Nanobody mutations against a molybdate-binding protein

The surface covered by this nanobody combines exposed strands, neighbouring loops and parts of two helices, with hydrophobic side chains set among charged ones. It belongs to the target, the substrate-binding protein of a molybdate ABC transporter from Actinomycetaceae, possibly a single domain of it. All structures are modelled, and computation alone decides whether a mutation strengthens, weakens or maintains binding.

Target sequence: MKKTAKIFATLAAASMMLAACSGSPAPADKEGAEPQTLTVFAAASLNKVFPQIAEEVFEPANEGVKVSFSFEGSSTLVDQLKNGAPADVFASADTRNMDKATDADLVEAPEPFALNTLTLIVPAGNPGGVTGLDDSLKSAKVIKCHAEVPCGNLTNKVLNEAGIELTPVSEEQKVTDVRGKIESGEGDAGFVYMTDAIAAGDKVEIIPIDVKGVNEYPIAVVKDSKSGKLARKFIEAVLSDEGQELLKQYGFARP

Starting nanobody: QVQLQESGGGLVQAGGSLRLSCAASGSSFDDDFFGWYRQAPGKQREFVAISRVLYRQYAGSVKGRFTISRDNAKNTVYLQMNSLEPEDTAVYYCNVIEGFKLYWGQGTQVTVSA

Predicted starting complex, target first:
């Protein structure tokens, strides 16, 4: 019978496999161990969308894996990488900070995955009376990112192009700290990304400004990663149609 | 090239209603930011409403009276303005942020008489 070879091979393999297991090592750690962790260093502006991409796109396709995020300013993250911090993936809110990682030979070839641009937000109700890139900012408690942070570099470009000189009451190391201080009413106005304004929801109001620049977001595998294959799969999830649709819902554009 | 054309402005008595339309051409704007802004004579342009997908936000002075909406099939954004007050008198502009570029319409006059 020409079909007995299929049935015989299945049963014989099963028997030999069971006998081998009596002397085999303990079952794989995955059955009784913590999930494998992929560490992603990501620009603070990604702090809503990246967890959603992980939960909805990446983790369902990679059983037994969880993503751990560090959300900071891209300048802080690249400094941490240069100091040997363990990470598997680095996503920057601009090319300038990714270039620092590339120049230090810390990452594989970066890929662009998103665009973002600047806006101006105020606390709900606009208690500071801010109207735009105009003199109303000079009497307001303005918060922005430090110049080395991607949001700060873009803010300085926008202010310079508009001919606006101002003295901010504080400068932050990540865009989400600017957003948080405006949400709480600690500042009268803050320069953030459009995606941060969306993430803040009804806690803030958007003051429209004319912006002629964008930040390009690159993503890369960290060379010292011991999880390089999973790191590439996370990047694939970000670049996938599903990942890009989520990015779009949060206000990012395709590069 | 993106082009925007507002319509639906006019003269209305206080307490009345108007619906402004903003017809867009040049591409599909289903996922873009649309906004309504207004400028009274001698004043700076001010925020009225903005929307994108499910995101909606209104100026405090118009919350509960104005509603931004869109009809993607007509590539048109609306501002339903109810319980109008004389302080709502302004030229109303729509805008779109498409690919992070800001485009403005020509404006439509709204005049609310006491």
């Amino acid at each position: 019978m020409k079909k007995t070879a299929k049935i015989f091979a299945t049963l014989a393999a099963a028997s030999m496999m069971l006998a081998a297991c009596s002397g085999s090592p303990a079952p794989a750690d995955k059955e009784g161990a913590e999930p494998q962790t992929l560490t992603v260093f990501a620009a603070a502006s990604l702090n809503k969308v990246f967890p959603q991409i992980a939960e909805e796109v990446f983790e369902p396709a990679n059983e037994g894996v969880k993503v751990s995020f560090s959300f900071e300013g891209s300048s802080t993250l690249v400094d941490q990488l240069k100091n040997g911090a363990p990470a598997d993936v680095f996503a920057s809110a601009d090319t300038r900070n990714m270039d620092k990682a590339t120049d230090a030979d810390l990452v594989e070839a970066p890929e662009p995955f998103a665009l973002n641009t600047l806006t101006l937000i105020v606390p709900a109700g606009n208690p500071g009376g801010v109207t735009g890139l105009d003199d109303s900012l000079k009497s307001a408690k303005v918060i922005k990112c430090h110049a080395e942070v991607p949001c700060g570099n873009l803010t300085n470009k926008v202010l310079n192009e508009a001919g606006i000189e101002l003295t901010p009451v504080s400068e932050e190391q990540k865009v989400t700290d600017v957003r948080g201080k405006i949400e709480s009413g600690e500042g009268d106005a803050g320069f953030v990304y459009m995606t941060d304004a969306i993430a803040a929801g009804d806690k803030v109001e958007i003051i429209p400004i004319d912006v002629k620049g964008v930040n390009e977001y690159p993503i890369a595998v960290v060379k010292d990663s011991k999880s390089g294959k999973l790191a590439r799969k996370f990047i694939e999830a970000v670049l996938s149609d599903e990942g890009q649709e989520l990015l779009k819902q949060y206000g990012f554009a395709r590069p | 090239q993106v082009q925007l054309q507002e319509s639906g402005g006019g003269l209305v008595q206080a307490g009345g209603s108007l619906r402004l339309s903003c017809a867009a051409s040049g591409s599909s704007f289903d996922d873009d930011f649309f906004g309504w802004y207004r400028q009274a004579p001698g004043k700076q342009r001010e925020f009225v409403a903005i929307s994108r997908v499910l995101y909606r936000q209104y100026a405090g002075s118009v919350k509960g009276r104005f509603t931004i909406s869109r009809d993607n099939a007509k590539n048109t954004v609306y501002l339903q303005m109810n319980s109008l007050e004389p302080e709502d008198t302004a030229v109303y502009y729509c805008n779109v942020i498409e690919g992070f570029k800001l485009y403005w319409g020509q404006g439509t006059q709204v005049t609310v008489s006491a």

Residues are numbered sequentially along each chain, not by an antibody scheme. Each variant is built on and compared with the reference, the best design up to that point. Mutations are always in the binder.

1. What does L54K, a swap from hydrophobic to charged in CDR2, do? Result: It is predicted to be harmless, and the reference stays. Neither leucine nor lysine makes a lasting contact with the target, which probably explains why such different side chains fare alike.

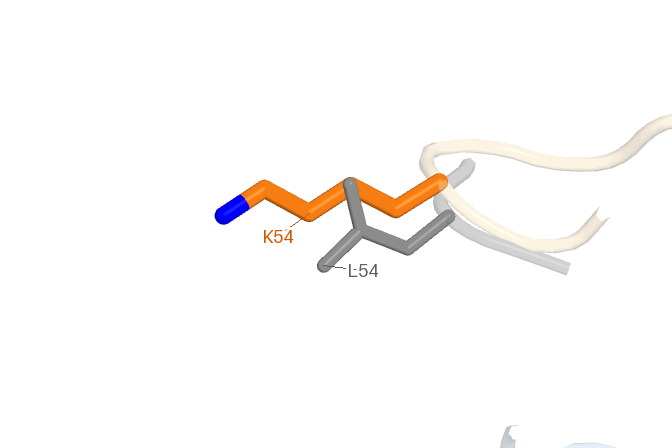
L54K, with the old binder laid onto the new pose, the old side chain gray and the new one orange; target residues, blue in close-ups, are too distant to be drawn. Each close-up shows one of several predicted models, with close polar atoms joined by dashes; the text counts only contacts that most of the models share.

2. What happens when K101G removes a side chain from CDR3? Result: The mutation is expected to help and enters the reference. The lysine has no stable partner, whereas the glycine brushes the target's D210 and V211. Such light contact explains little, though glycine may let the loop bend or approach more comfortably.

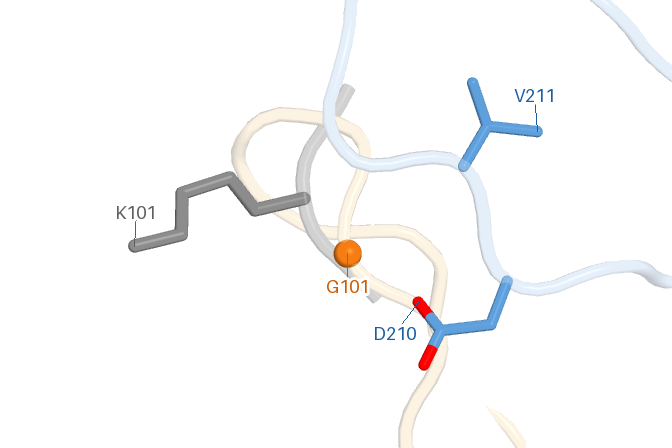
K101G with target residues D210 and V211.

3. How does L102A, one position further along CDR3, fare? Result: It is predicted to impair binding severely and is dropped. The leucine lies against the target's loop at P208, I209 and D210. With alanine, the binder cannot be placed reliably, suggesting that this reference depends on the leucine's hydrophobic bulk there.

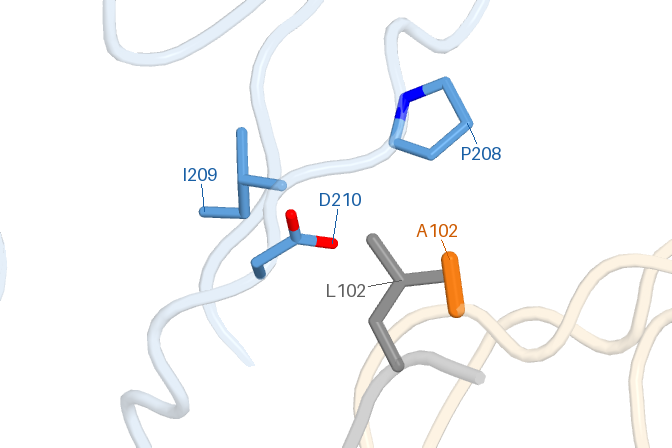
L102A with target residues P208, I209 and D210.

4. What is the effect of G99P in CDR3? Result: The proline is predicted to improve binding and is carried forward. Glycine makes no lasting contact, but proline rests on the target's strand residue L115, and the binder's R52 gains packing against target K248. The ring offers nonpolar surface and restricts the backbone, and either property could contribute.

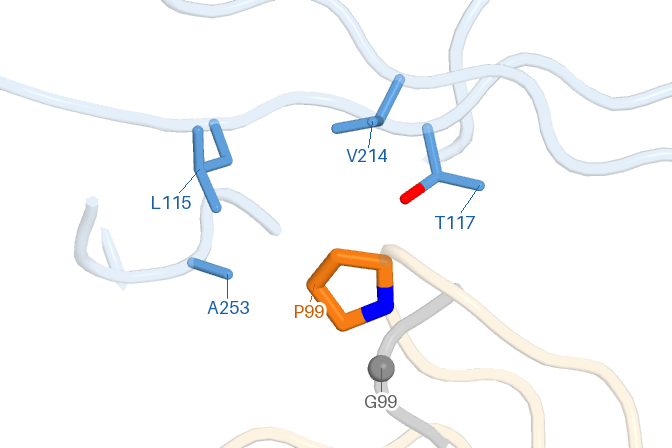
G99P with target residues L115, T117, V214 and A253.

5. Does lengthening an acidic CDR1 side chain with D30E matter? Result: It is predicted to be neutral, so the reference keeps D30. Both aspartate and glutamate only graze the target's K248. The extra reach yields no salt bridge despite the opposite charges.

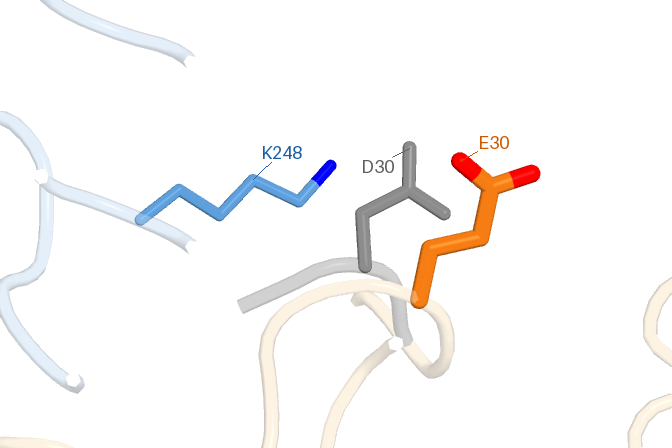
D30E with target residue K248.

6. What comes of D30E+F33L+I50L+Q57Y, spanning CDR1 and CDR2? Result: The combination is expected to hurt greatly and is discarded. In the reference, binder F33 covers target M194, I198 and G251, and binder I50 meets target I206. Binder Q57 hydrogen-bonds to the target's backbone at G201 and V204. The variant has no trustworthy pose. D30E is neutral alone, so suspicion falls on the other mutations, which reshape the hydrophobic contacts and replace an amide with a bulky ring, but none can be singled out.

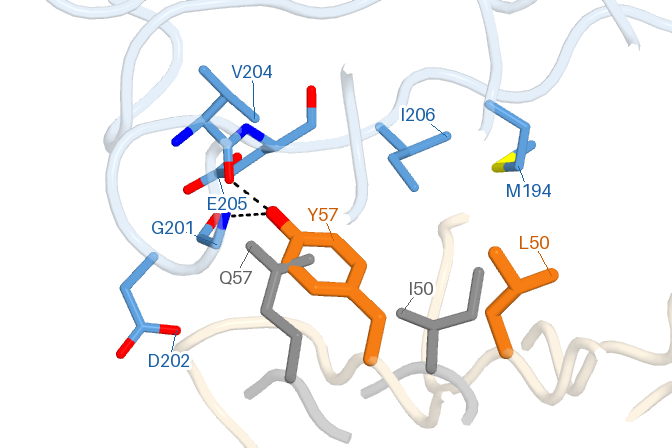
Q57Y and I50L with target residues M194, G201, D202 and V204 to I206.

7. What if D30S removes the charge at that CDR1 position? Result: No real change in binding is expected, and the reference stands. Serine gives up the aspartate's faint contact with target K248. With aspartate, glutamate and serine all comparable, position 30 appears to contribute little.

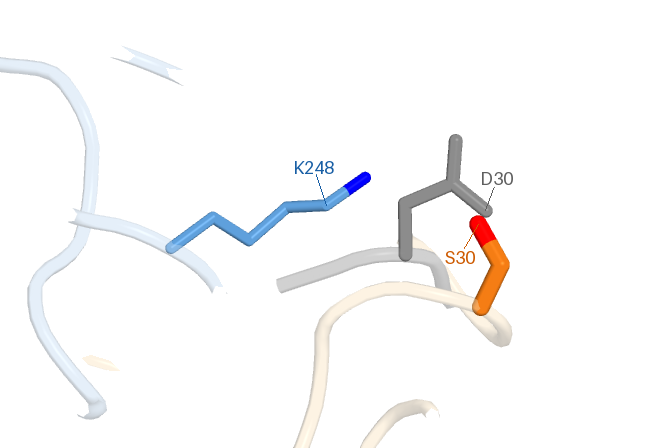
D30S with target residue K248.

8. How does Y55L, aromatic to aliphatic in CDR2, compare? Result: It is predicted to be harmful and is not kept. Leucine still sits against the target's helix residue I198, as tyrosine does, but the binder's Q57 loses its hydrogen bond to the backbone of target V204. The broad tyrosine ring may therefore help position its neighbours as well as cover I198.

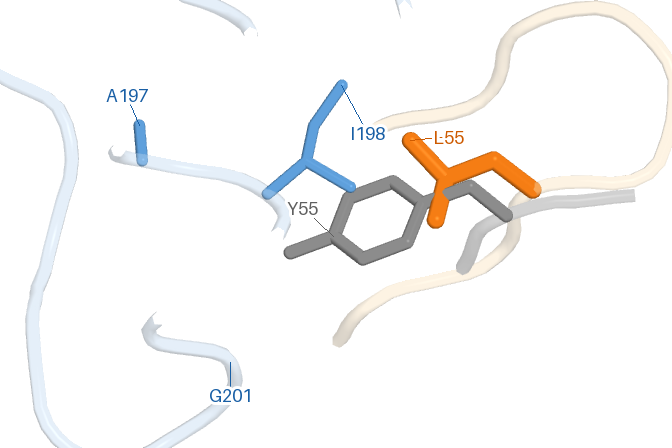
Y55L with target residues A197, I198 and G201.

9. What follows from shortening a CDR2 amide with Q57N? Result: The mutation is predicted to be helpful and joins the reference. Asparagine preserves the hydrogen bonds to the target's backbone at G201 and V204, while its packing shifts from G201 to D202. Elsewhere, binder D31 gains packing against target K248, while binder R52 and P99 lose theirs against K248 and L115, respectively. The contacts are a mixed exchange, but a shorter side chain may make the same bonds while giving up less freedom.

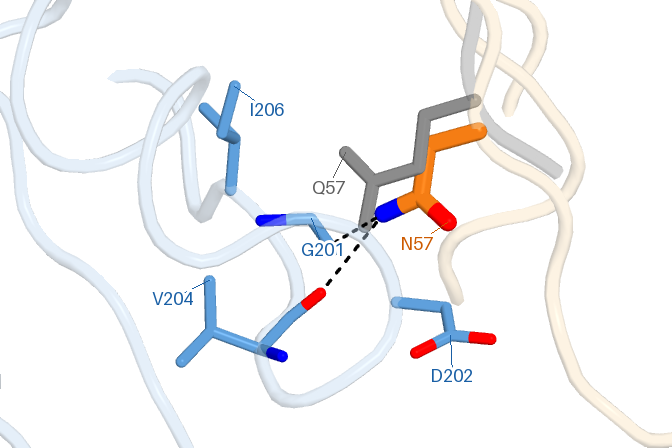
Q57N with target residues G201, D202, V204 and I206.

10. What does D30E+R52Y+E98T+L102A, touching all three CDRs, do? Result: The set is predicted to improve binding and becomes the reference. Binder R52 hydrogen-bonds to the target's backbone at K248 and F252. Y52 keeps the K248 bond and the contact with G251, and adds packing against I198 and K248, as suits a ring with a polar tip. Binder E30 and T98, previously without stable partners, lightly touch target K248 and T117, respectively. A102 only skims the loop that leucine covered, but the binder's N95 now meets target P208 and its W104 hydrogen-bonds to D210. Binder F100 loses contact with target L115 and V214. These new loop contacts may explain why L102A, so damaging alone in variant 3, is tolerated here. No single mutation can be credited with the gain.

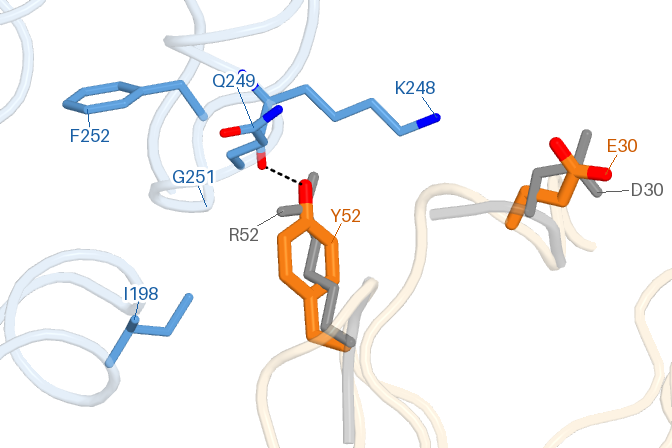
R52Y and D30E with target residues I198, K248, Q249, G251 and F252.

11. Does S28N in CDR1 make a difference? Result: It is predicted to be harmless but brings no gain, so S28 remains. Neither small polar residue engages the target, consistent with a position outside the interface.

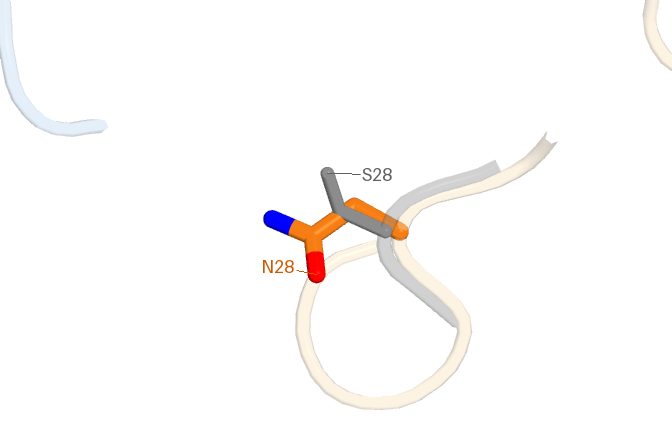
S28N, with no target residue near enough to be drawn.

12. How does D31R+Y52F+N57E+A102F fare across the three CDRs? Result: It is expected to hurt badly and is set aside. No dependable pose emerges, so the causes must be inferred from the reference. D31R replaces the salt-bridge partner of target K248 with a like charge, and Y52F removes the hydroxyl from a residue bonded to that lysine's backbone. N57E puts an acid beside target D202, while A102F adds bulk near the P208 to D210 loop. Any of these could contribute.

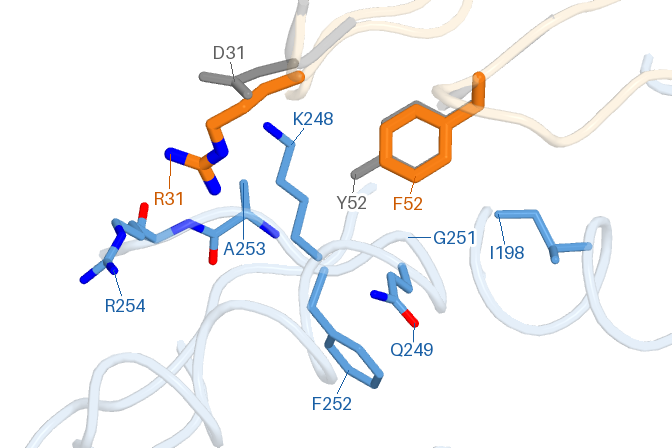
Y52F and D31R, with the variant laid onto the earlier design's pose, beside target residues I198, K248, Q249 and G251 to R254.

13. What happens when I50L+Y52N+Y55R+N57R remodels CDR2? Result: The variant is predicted to impair binding sharply, leaving the reference in place. Binder L50 barely reaches target I206, and R55 only grazes I198. N52 trades the tyrosine's packing and hydrogen bond for a slight touch of target Q249. R57 still bonds to the target's backbone at G201 and V204, and binder F33, L54 and P99 pick up contacts, yet these do not compensate. Thinner cover over I198 and I206 is a plausible cause, though the mutations are not separated.

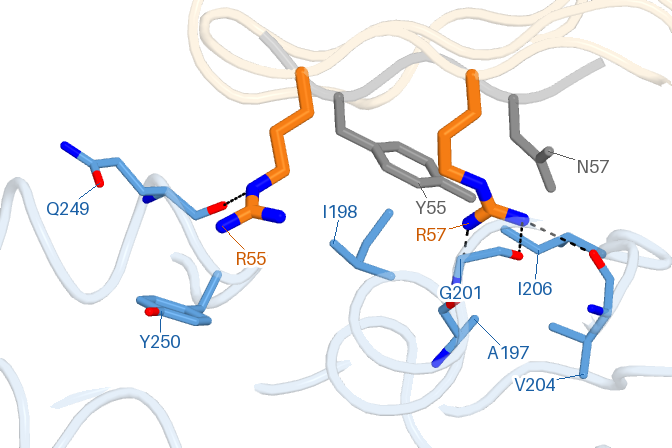
N57R and Y55R with target residues A197, I198, G201, V204, I206, Q249 and Y250.

14. What is the effect of D31W+I50G+N95I+I97Y, again spread over the CDRs? Result: The combination is predicted to be very harmful and is not adopted. Binder W31 leans on target K248 but cannot form the salt bridge, and G50 has no side chain to offer I206. Binder I95 keeps the contact with target P208, while Y97 retains M194 and P208 and adds hydrogen bonds to T119 and the L118 backbone. Binder F33 shifts from target I198 to I206, and binder W104 loses its bond to D210. The losses seem to outweigh the new bonds, with no one mutation isolated as the cause.

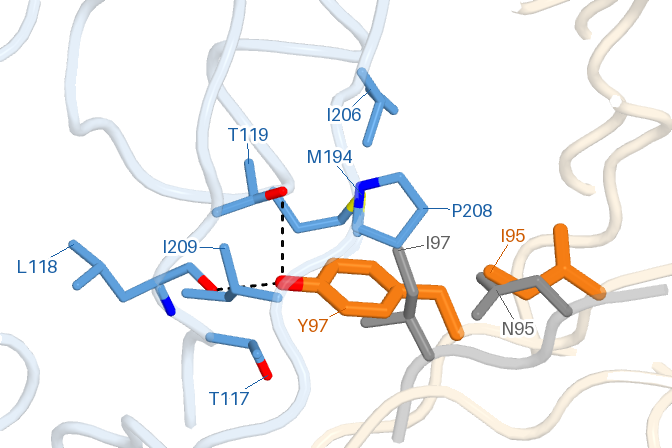
I97Y and N95I with target residues T117 to T119, M194, I206, P208 and I209.

15. What does F33G, removing a ring from CDR1, do alone? Result: It is expected to hurt substantially and is not retained. Phenylalanine covers the target's M194 and I198, whereas glycine makes no lasting contact. Binder I50 also loses target I206, and binder Y52 loses K248. New bonds from Y52 and Y55 to the target's backbone at G251 and G201, respectively, do not make up for this. F33 appears both to bury hydrophobic surface and to support the neighbouring contacts.

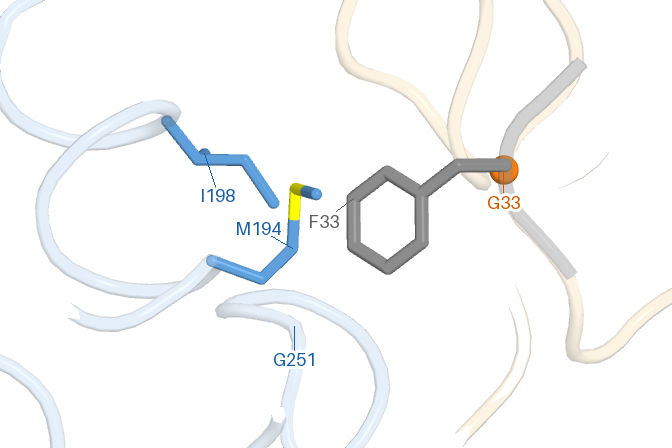
F33G with target residues M194, I198 and G251.

The best design overall is variant 10, which carries D30E+R52Y+Q57N+E98T+G99P+K101G+L102A. It is predicted to bind far better than the starting nanobody, and its interface is modelled with confidence.

Final nanobody: QVQLQESGGGLVQAGGSLRLSCAASGSSFEDDFFGWYRQAPGKQREFVAISYVLYRNYAGSVKGRFTISRDNAKNTVYLQMNSLEPEDTAVYYCNVITPFGAYWGQGTQVTVSA

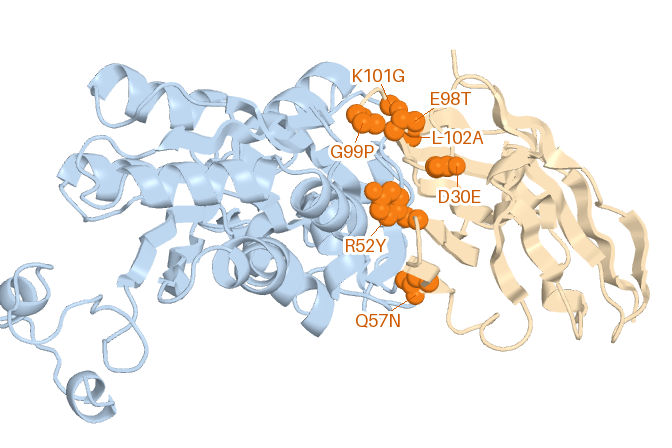
The whole final complex, with the target pale blue, the binder pale orange and side chains that differ from the start as orange spheres.

For this target, the predictions favor hydrophobic cover over M194, I198 and I206. In the binder, that means an aromatic ring at 33, the best-supported requirement, and tyrosine over leucine at 55. Isoleucines at 50 and 97 and tyrosine at 52 complete the cover, though these are changed only in combinations.

Around that patch, the predictions favor matched polar partners: binder D31 for target K248, and the short amide N57 for the backbone at G201 and V204. The modelled framework also contributes, with binder Y37 at target I206 and P208, Q44 at G129 and T131, F47 at E205, and K63 salt-bridged to D202. In CDR3, P99 and G101 are favored, and the target's P208 to D210 loop seems to need support, either from L102 or from N95 and W104.

The predictions argue against stripping the ring from 33, shrinking 102 on its own, and combinations that thin the hydrophobic cover or break the salt bridge to K248. Binder positions 28, 30 and 54 tolerate the substitutions tried, with no predicted gain from any alone.